Nanobody mutations against a YhbY family protein

The target is a YhbY family putative RNA-binding protein from Bacillota.

Target sequence: MLTNKQKKYLRSEAHSLNPIFQIGKDGTSTKQINSINDALKVKELIKVKLLGTCPQSINEVSIDICSKTRAEVVHIIGHTIILYKQSEKRIYKLP

Starting nanobody, numbered sequentially along the chain: QVQLQESGGGLVQAGGSLRLSCAASGTISNLLYMGWYRQAPGKERELVAGIFLTGRTIYADSVKSRFTISRDNAKNTVYLQMNSLKPEDTAVYYCAAVSVSKPVDFYWGQGTQVTVSS

Predicted starting complex, target first:
Amino acid sequence: MLTNKQKKYLRSEAHSLNPIFQIGKDGTSTKQINSINDALKVKELIKVKLLGTCPQSINEVSIDICSKTRAEVVHIIGHTIILYKQSEKRIYKLP
Amino acid sequence: QVQLQESGGGLVQAGGSLRLSCAASGTISNLLYMGWYRQAPGKERELVAGIFLTGRTIYADSVKSRFTISRDNAKNTVYLQMNSLKPEDTAVYYCAAVSVSKPVDFYWGQGTQVTVSS
């Protein structure tokens, strides 16, 4: 589980990133979850944005993704979720 | 601020049943979600079942017809009824809860062992 110091570090690192996933009318489908998990393996730190058509709340989307991928929420701002999952590559050196 | 205590684990023969309980205490007025996760030796932790404050449920495919999650909001307790248990259900079962605080934080119990013998 990430510490507050680690979350602050990751939030700073995520500042310049653009969302690479949009969650729309179909919500967090199995296909979308699998794609998110694959991206976490490569990038470790990603942003996911909820579109206005998404039938789930941002908290529900966050829980579903974390439950199925074992990612952790770094931060939620507006309609964007910042997710982290350590990979074999160890791209981010957590403080 | 949220503490979770699992109970109901143990040794059971294949085909048997167990009921797990998880009581939440502390700052519990904001619990959006409670769920059960499990981790078998040499495997990663996986979702078993979850229930949202709205009553919506989610289940892993491997347990969907055999396990039932329920929630007693008056007792701040979530239950997992596990029927038709199989040796592959052997794992440590963890209770989890999510507050509506920002960021979304998972709170975890200490786990309870479930062992299914053939």

All structures and effects on binding described here come from computational prediction, and none was measured.

The first design changed V to I at position 104, in CDR3, and predicted affinity increased. The valine had rested against the target's N59 and I76. Isoleucine kept both and also reached V73, while the binder's K102 came against I76. The extra carbon probably filled this largely hydrophobic patch better. This design became the parent.

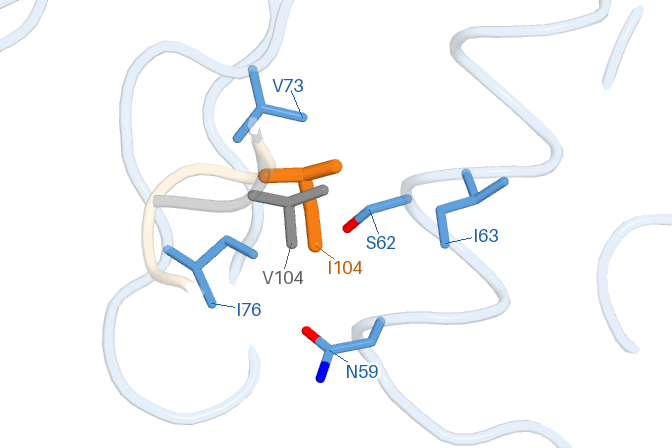
V to I at position 104 with target N59, S62, I63, V73 and I76; the old side chain is gray, the new one orange and the target's residues blue. Each close-up shows one of several predicted models, with close polar atoms joined by dashes; the description keeps to bonds found in a majority of the models.

Changing F to W at position 106, also in CDR3, lowered predicted affinity. Phenylalanine had touched the target's I63 and C66, but tryptophan held only I63. The binder's R56 gained a salt bridge to target D64, while its K102 and P103 lost their contacts, suggesting that the larger ring unsettled the loop. The parent was kept.

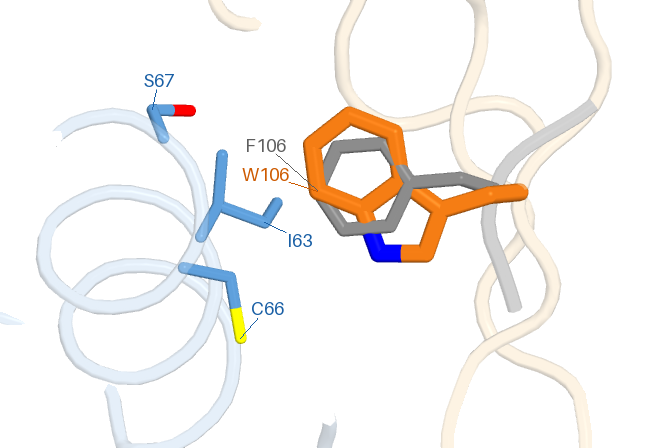
F to W at position 106, with target I63, C66 and S67.

The next design combined L to Y at position 32, I to Y at 58 and V to M at 98, and it badly underperformed in silico. In the parent, L32 in CDR1 and V98 in CDR3 both met the target's I63, and I58 in CDR2 only grazed target D64. The variant could not be placed reliably, so crowding by the larger side chains is only a guess.

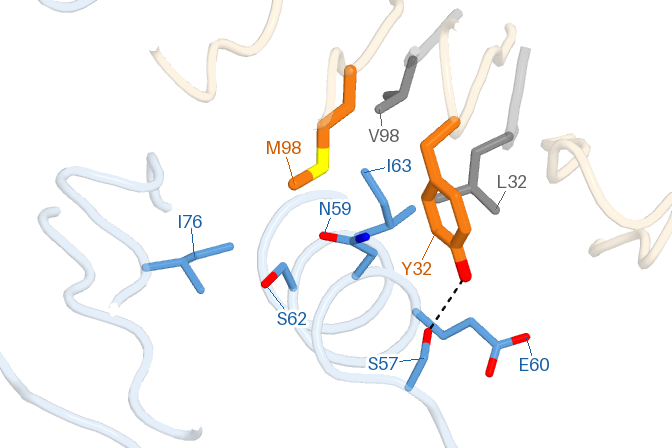
L to Y at 32 and V to M at 98, with target S57, N59, E60, S62, I63 and I76.

With L to F at positions 31 and 32, F to Y at 52 and F to W at 106, computed binding went up. Position 31 made no stable contact either way. F32 kept the leucine's contacts with target N59 and I63 and added E60. In CDR2, Y52 still lay against target E60 and I63, but now hydrogen bonded to the D64 side chain and the backbone of E60 and D64, as its added hydroxyl allows. The binder's Y33 also gained a hydrogen bond to target S67, and its R56 a salt bridge to D64. W106 again gave up target C66 and, having been unfavorable alone, may simply have been carried along. No single mutation can take the credit, and all four entered the new parent.

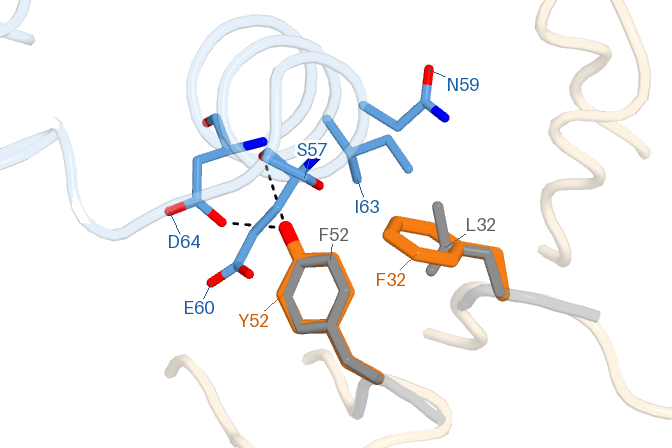
F to Y at 52 and L to F at 32, with target S57, N59, E60, I63 and D64.

Three CDR3 mutations followed, S to K at position 101, P to G at 103 and D to I at 105, and predicted affinity was higher. None of these positions touched the target consistently before or after, so the contacts do not explain the gain. An effect on loop shape or overall charge is possible. This design took over as the parent.

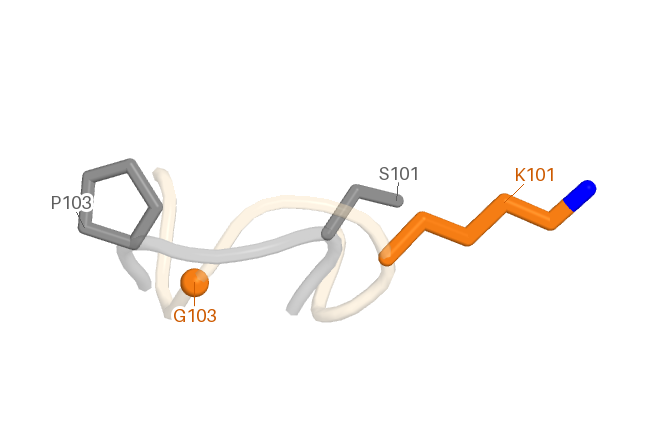
S to K at 101 and P to G at 103, with no target residue close enough to be drawn.

Replacing F with I at position 32 was predicted to destabilize the complex. The ring had spanned target N59, E60 and I63, whereas isoleucine reached only I63. Hydrophobicity alone was apparently not enough to cover this stretch of helix, and F32 stayed.

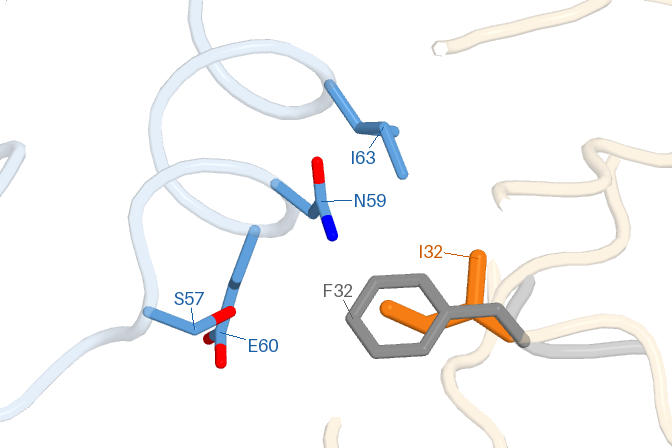
F to I at position 32, with target S57, N59, E60 and I63.

Predicted affinity fell sharply for V to F at position 98. Phenylalanine kept the valine's contact with target I63 and added N59, and the binder's I104 and W106 gained contacts too. However, its Y52 lost the backbone hydrogen bonds to E60 and D64, and its L47 left target K68. The ring probably acted as a wedge, lifting another part of the binder off the helix, and it was not kept.

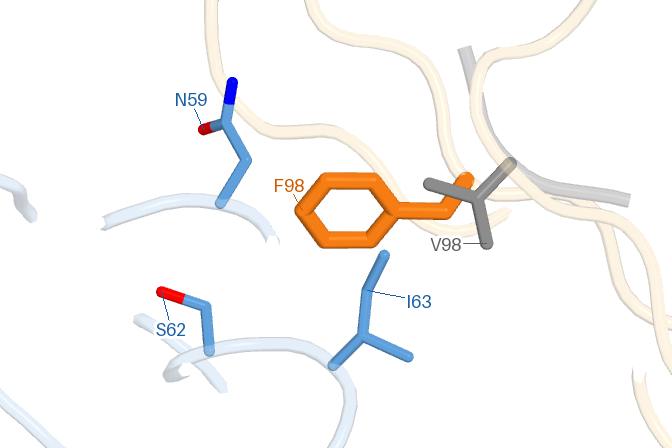
V to F at position 98, with target N59, S62 and I63.

A design with R to I at position 56, I to S at 104 and W to N at 106 had much lower predicted affinity. It removed the CDR2 arginine that paired with target E60 and D64, and put small polar groups where CDR3 had met target I76 and I63. Any of these could have mattered, but with no dependable model of the complex they could not be separated.

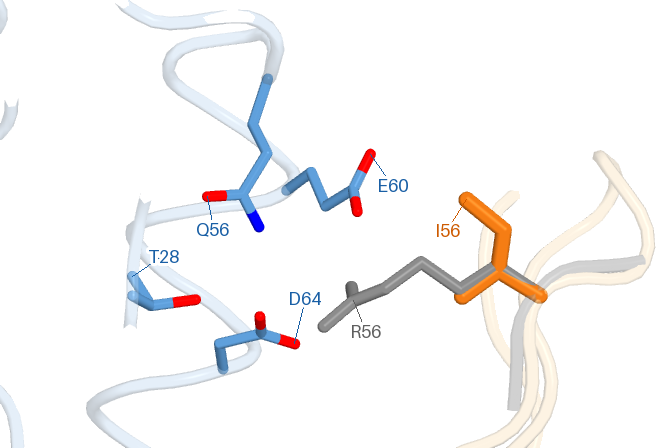
R to I at position 56, with the variant laid onto the parent's pose, and target T28, Q56, E60 and D64.

Computed binding went down with Y to R at position 33, in CDR1. Like tyrosine, arginine touched target I63 and hydrogen bonded to S67. Elsewhere, the binder's I104 gained contact with I63 and its Y37 lost its packing against S67. These small shifts explain little, although a flexible, charged side chain may suit the surface of I63 less well than a ring. The parent was unchanged.

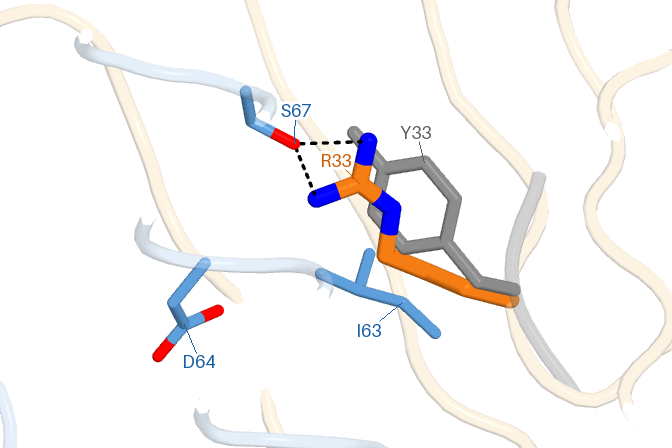
Y to R at position 33, with target I63, D64 and S67.

Mutating F to N at position 32, R to S at 56, V to L at 100 and W to S at 106 was predicted to destabilize the complex severely. In the parent, both aromatic residues touched target I63, R56 bridged to the acidic pair, and V100 in CDR3 sat against target N59. No convincing binding mode emerged. Losing the rings and the charge together is a plausible cause, and the effect of L100 is unknown.

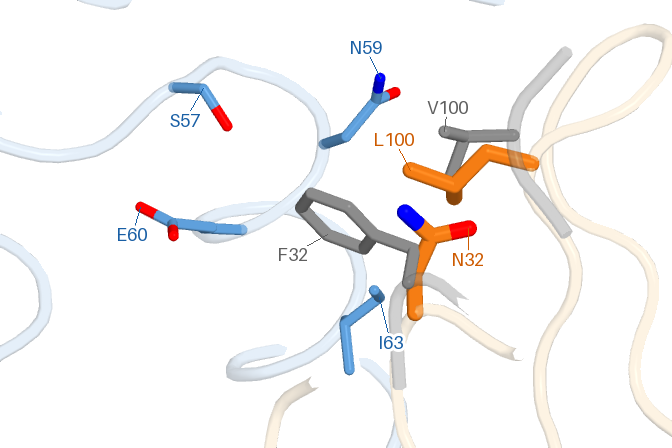
F to N at 32 and V to L at 100, with target S57, N59, E60 and I63.

On its own, W to V at position 106 caused a large decrease in predicted affinity. Valine lost target I63 and only brushed C66, and the nanobody shifted. Its F32 left E60, its Y33 lost the hydrogen bond to S67, and target R70 lost its packing with binder E44 and came near the like-charged binder R45. A large side chain at 106 seems to help set the binder's orientation, so W106 remained.

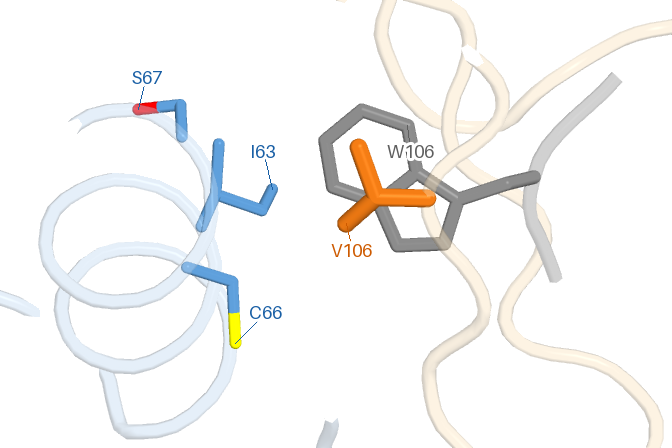
W to V at position 106, with target I63, C66 and S67.

The single mutation F to N at position 32 also underperformed the parent in silico, by a wide margin. Asparagine held none of the ring's contacts with target N59, E60 and I63. Isoleucine had at least retained I63, which suggests that both size and nonpolar surface count here.

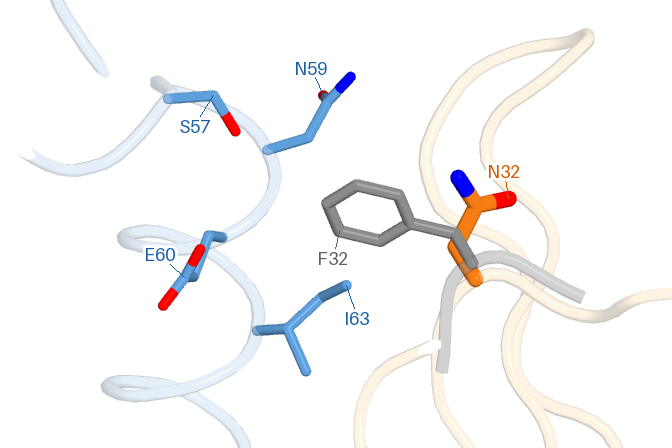
F to N at position 32, with target S57, N59, E60 and I63.

For Y to E at position 52, R to E at 56, I to L at 58 and I to N at 104, computed binding dropped steeply. The parent's Y52 and R56 had engaged target E60 and D64, its I58 had touched K68, and its I104 had met N59 and I76. The variant's placement was too uncertain to read contacts from, but glutamates facing an acidic patch would be expected to repel it.

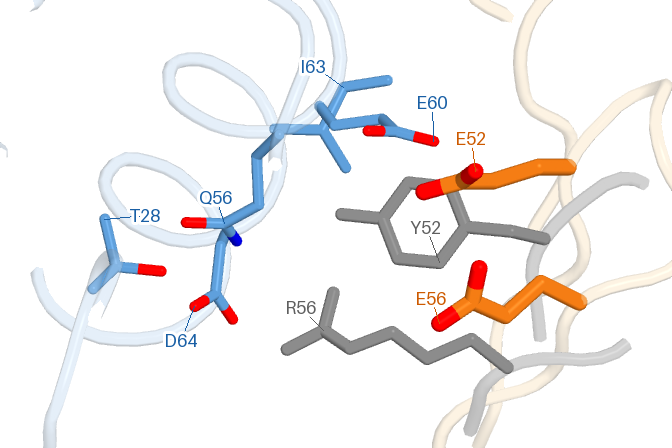
Y to E at 52 and R to E at 56, with target T28, Q56, E60, I63 and D64.

Another design changed F to L at position 32 and Y to L at both 33 and 52, and its predicted affinity was far lower. L32 and L33 touched only target I63, and L52 only E60. The tyrosines' hydrogen bonds were gone, as was the one from binder Y37 to target S67, and binder W106 lost I63. Leucines evidently could not replace the combined breadth and polar groups of these aromatics, and the parent stood.

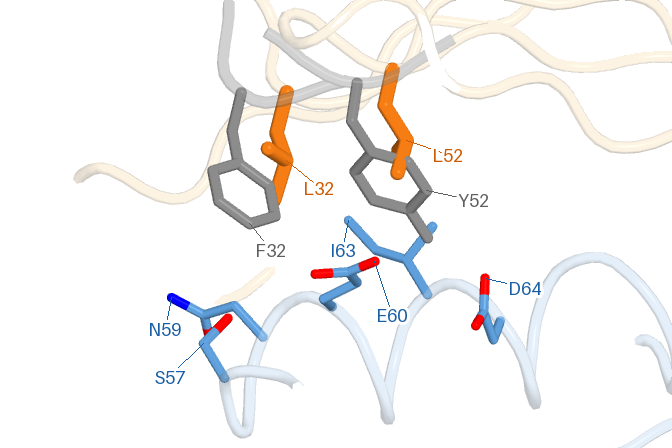
F to L at 32 and Y to L at 52, with target S57, N59, E60, I63 and D64.

Predicted affinity decreased when I was changed to N at position 104. Asparagine hydrogen bonded to target S62 but gave up N59 and I76, and the binder's Y33 lost its bond to S67. Together with the earlier gain from valine to isoleucine, this suggests that nonpolar packing is worth more here than a hydrogen bond. I104 was retained.

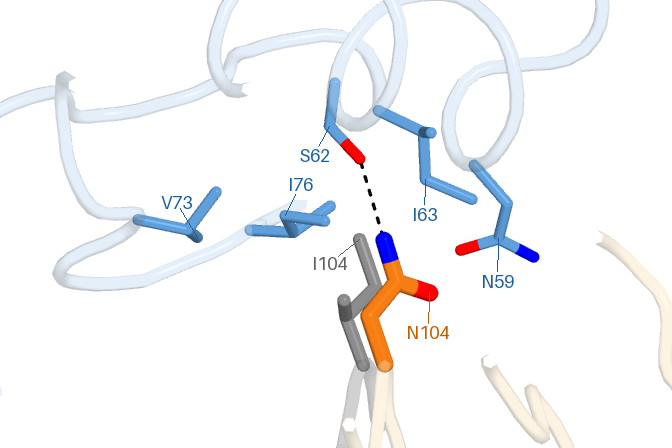
I to N at position 104, with target N59, S62, I63, V73 and I76.

Combining F to L at position 32, Y to T at 33, Y to V at 52 and I to F at 58 sent computed binding far down. This took away the rings around target I63 and the Y52 hydroxyl near D64, while adding bulk where I58 had met target K68. The complex could not be modelled with confidence, though the result echoed the leucine substitutions at 32, 33 and 52.

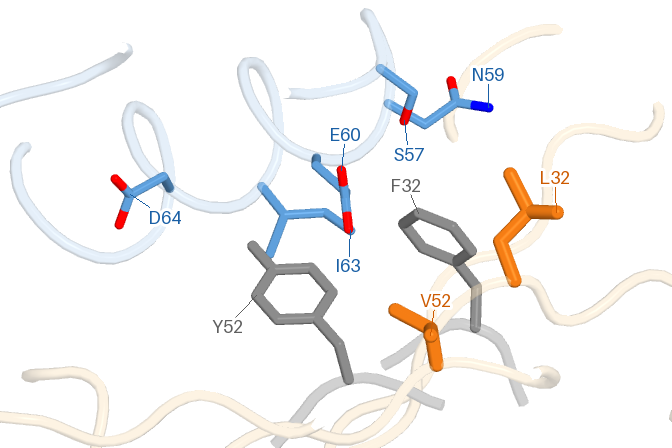
F to L at 32 and Y to V at 52, with target S57, N59, E60, I63 and D64.

The best design overall was the fifth, with a confidently modelled interface and much higher predicted affinity than the start. It carried F31, F32, Y52, K101, G103, I104, I105 and W106 as its mutations.

Final sequence: QVQLQESGGGLVQAGGSLRLSCAASGTISNFFYMGWYRQAPGKERELVAGIYLTGRTIYADSVKSRFTISRDNAKNTVYLQMNSLKPEDTAVYYCAAVSVKKGIIWYWGQGTQVTVSS

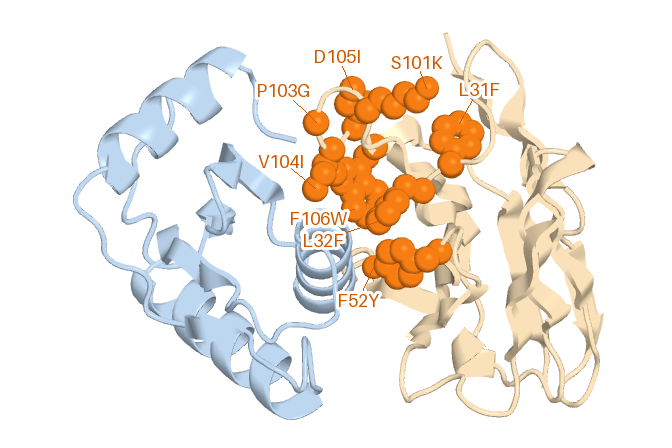
The final complex, with the target pale blue, the binder pale orange and the side chains that differ from the start as orange spheres.

The predictions favor a binder that covers the target helix from N59 to K68, surrounding I63 with aromatic side chains at binder positions 32, 33, 52 and 106 and a small valine at 98. Phenylalanine was preferred to isoleucine or asparagine at 32. At 106 a ring was favored over valine, although tryptophan did not beat phenylalanine when compared directly. The target's acidic E60 and D64 appear to want a hydrogen bond donor and a positive charge, supplied by binder Y52 and R56, though neither was mutated alone. The patch around target I76 favors a nonpolar isoleucine at binder position 104.

The binder's framework completed the modelled interface, with Y37 on target S67, L47 on S67 and K68, and E44 paired with R70, but these positions were never varied. The predictions argue against shrinking the aromatics, adding a ring at 98, making 104 polar and, less certainly, placing acidic side chains opposite E60 and D64.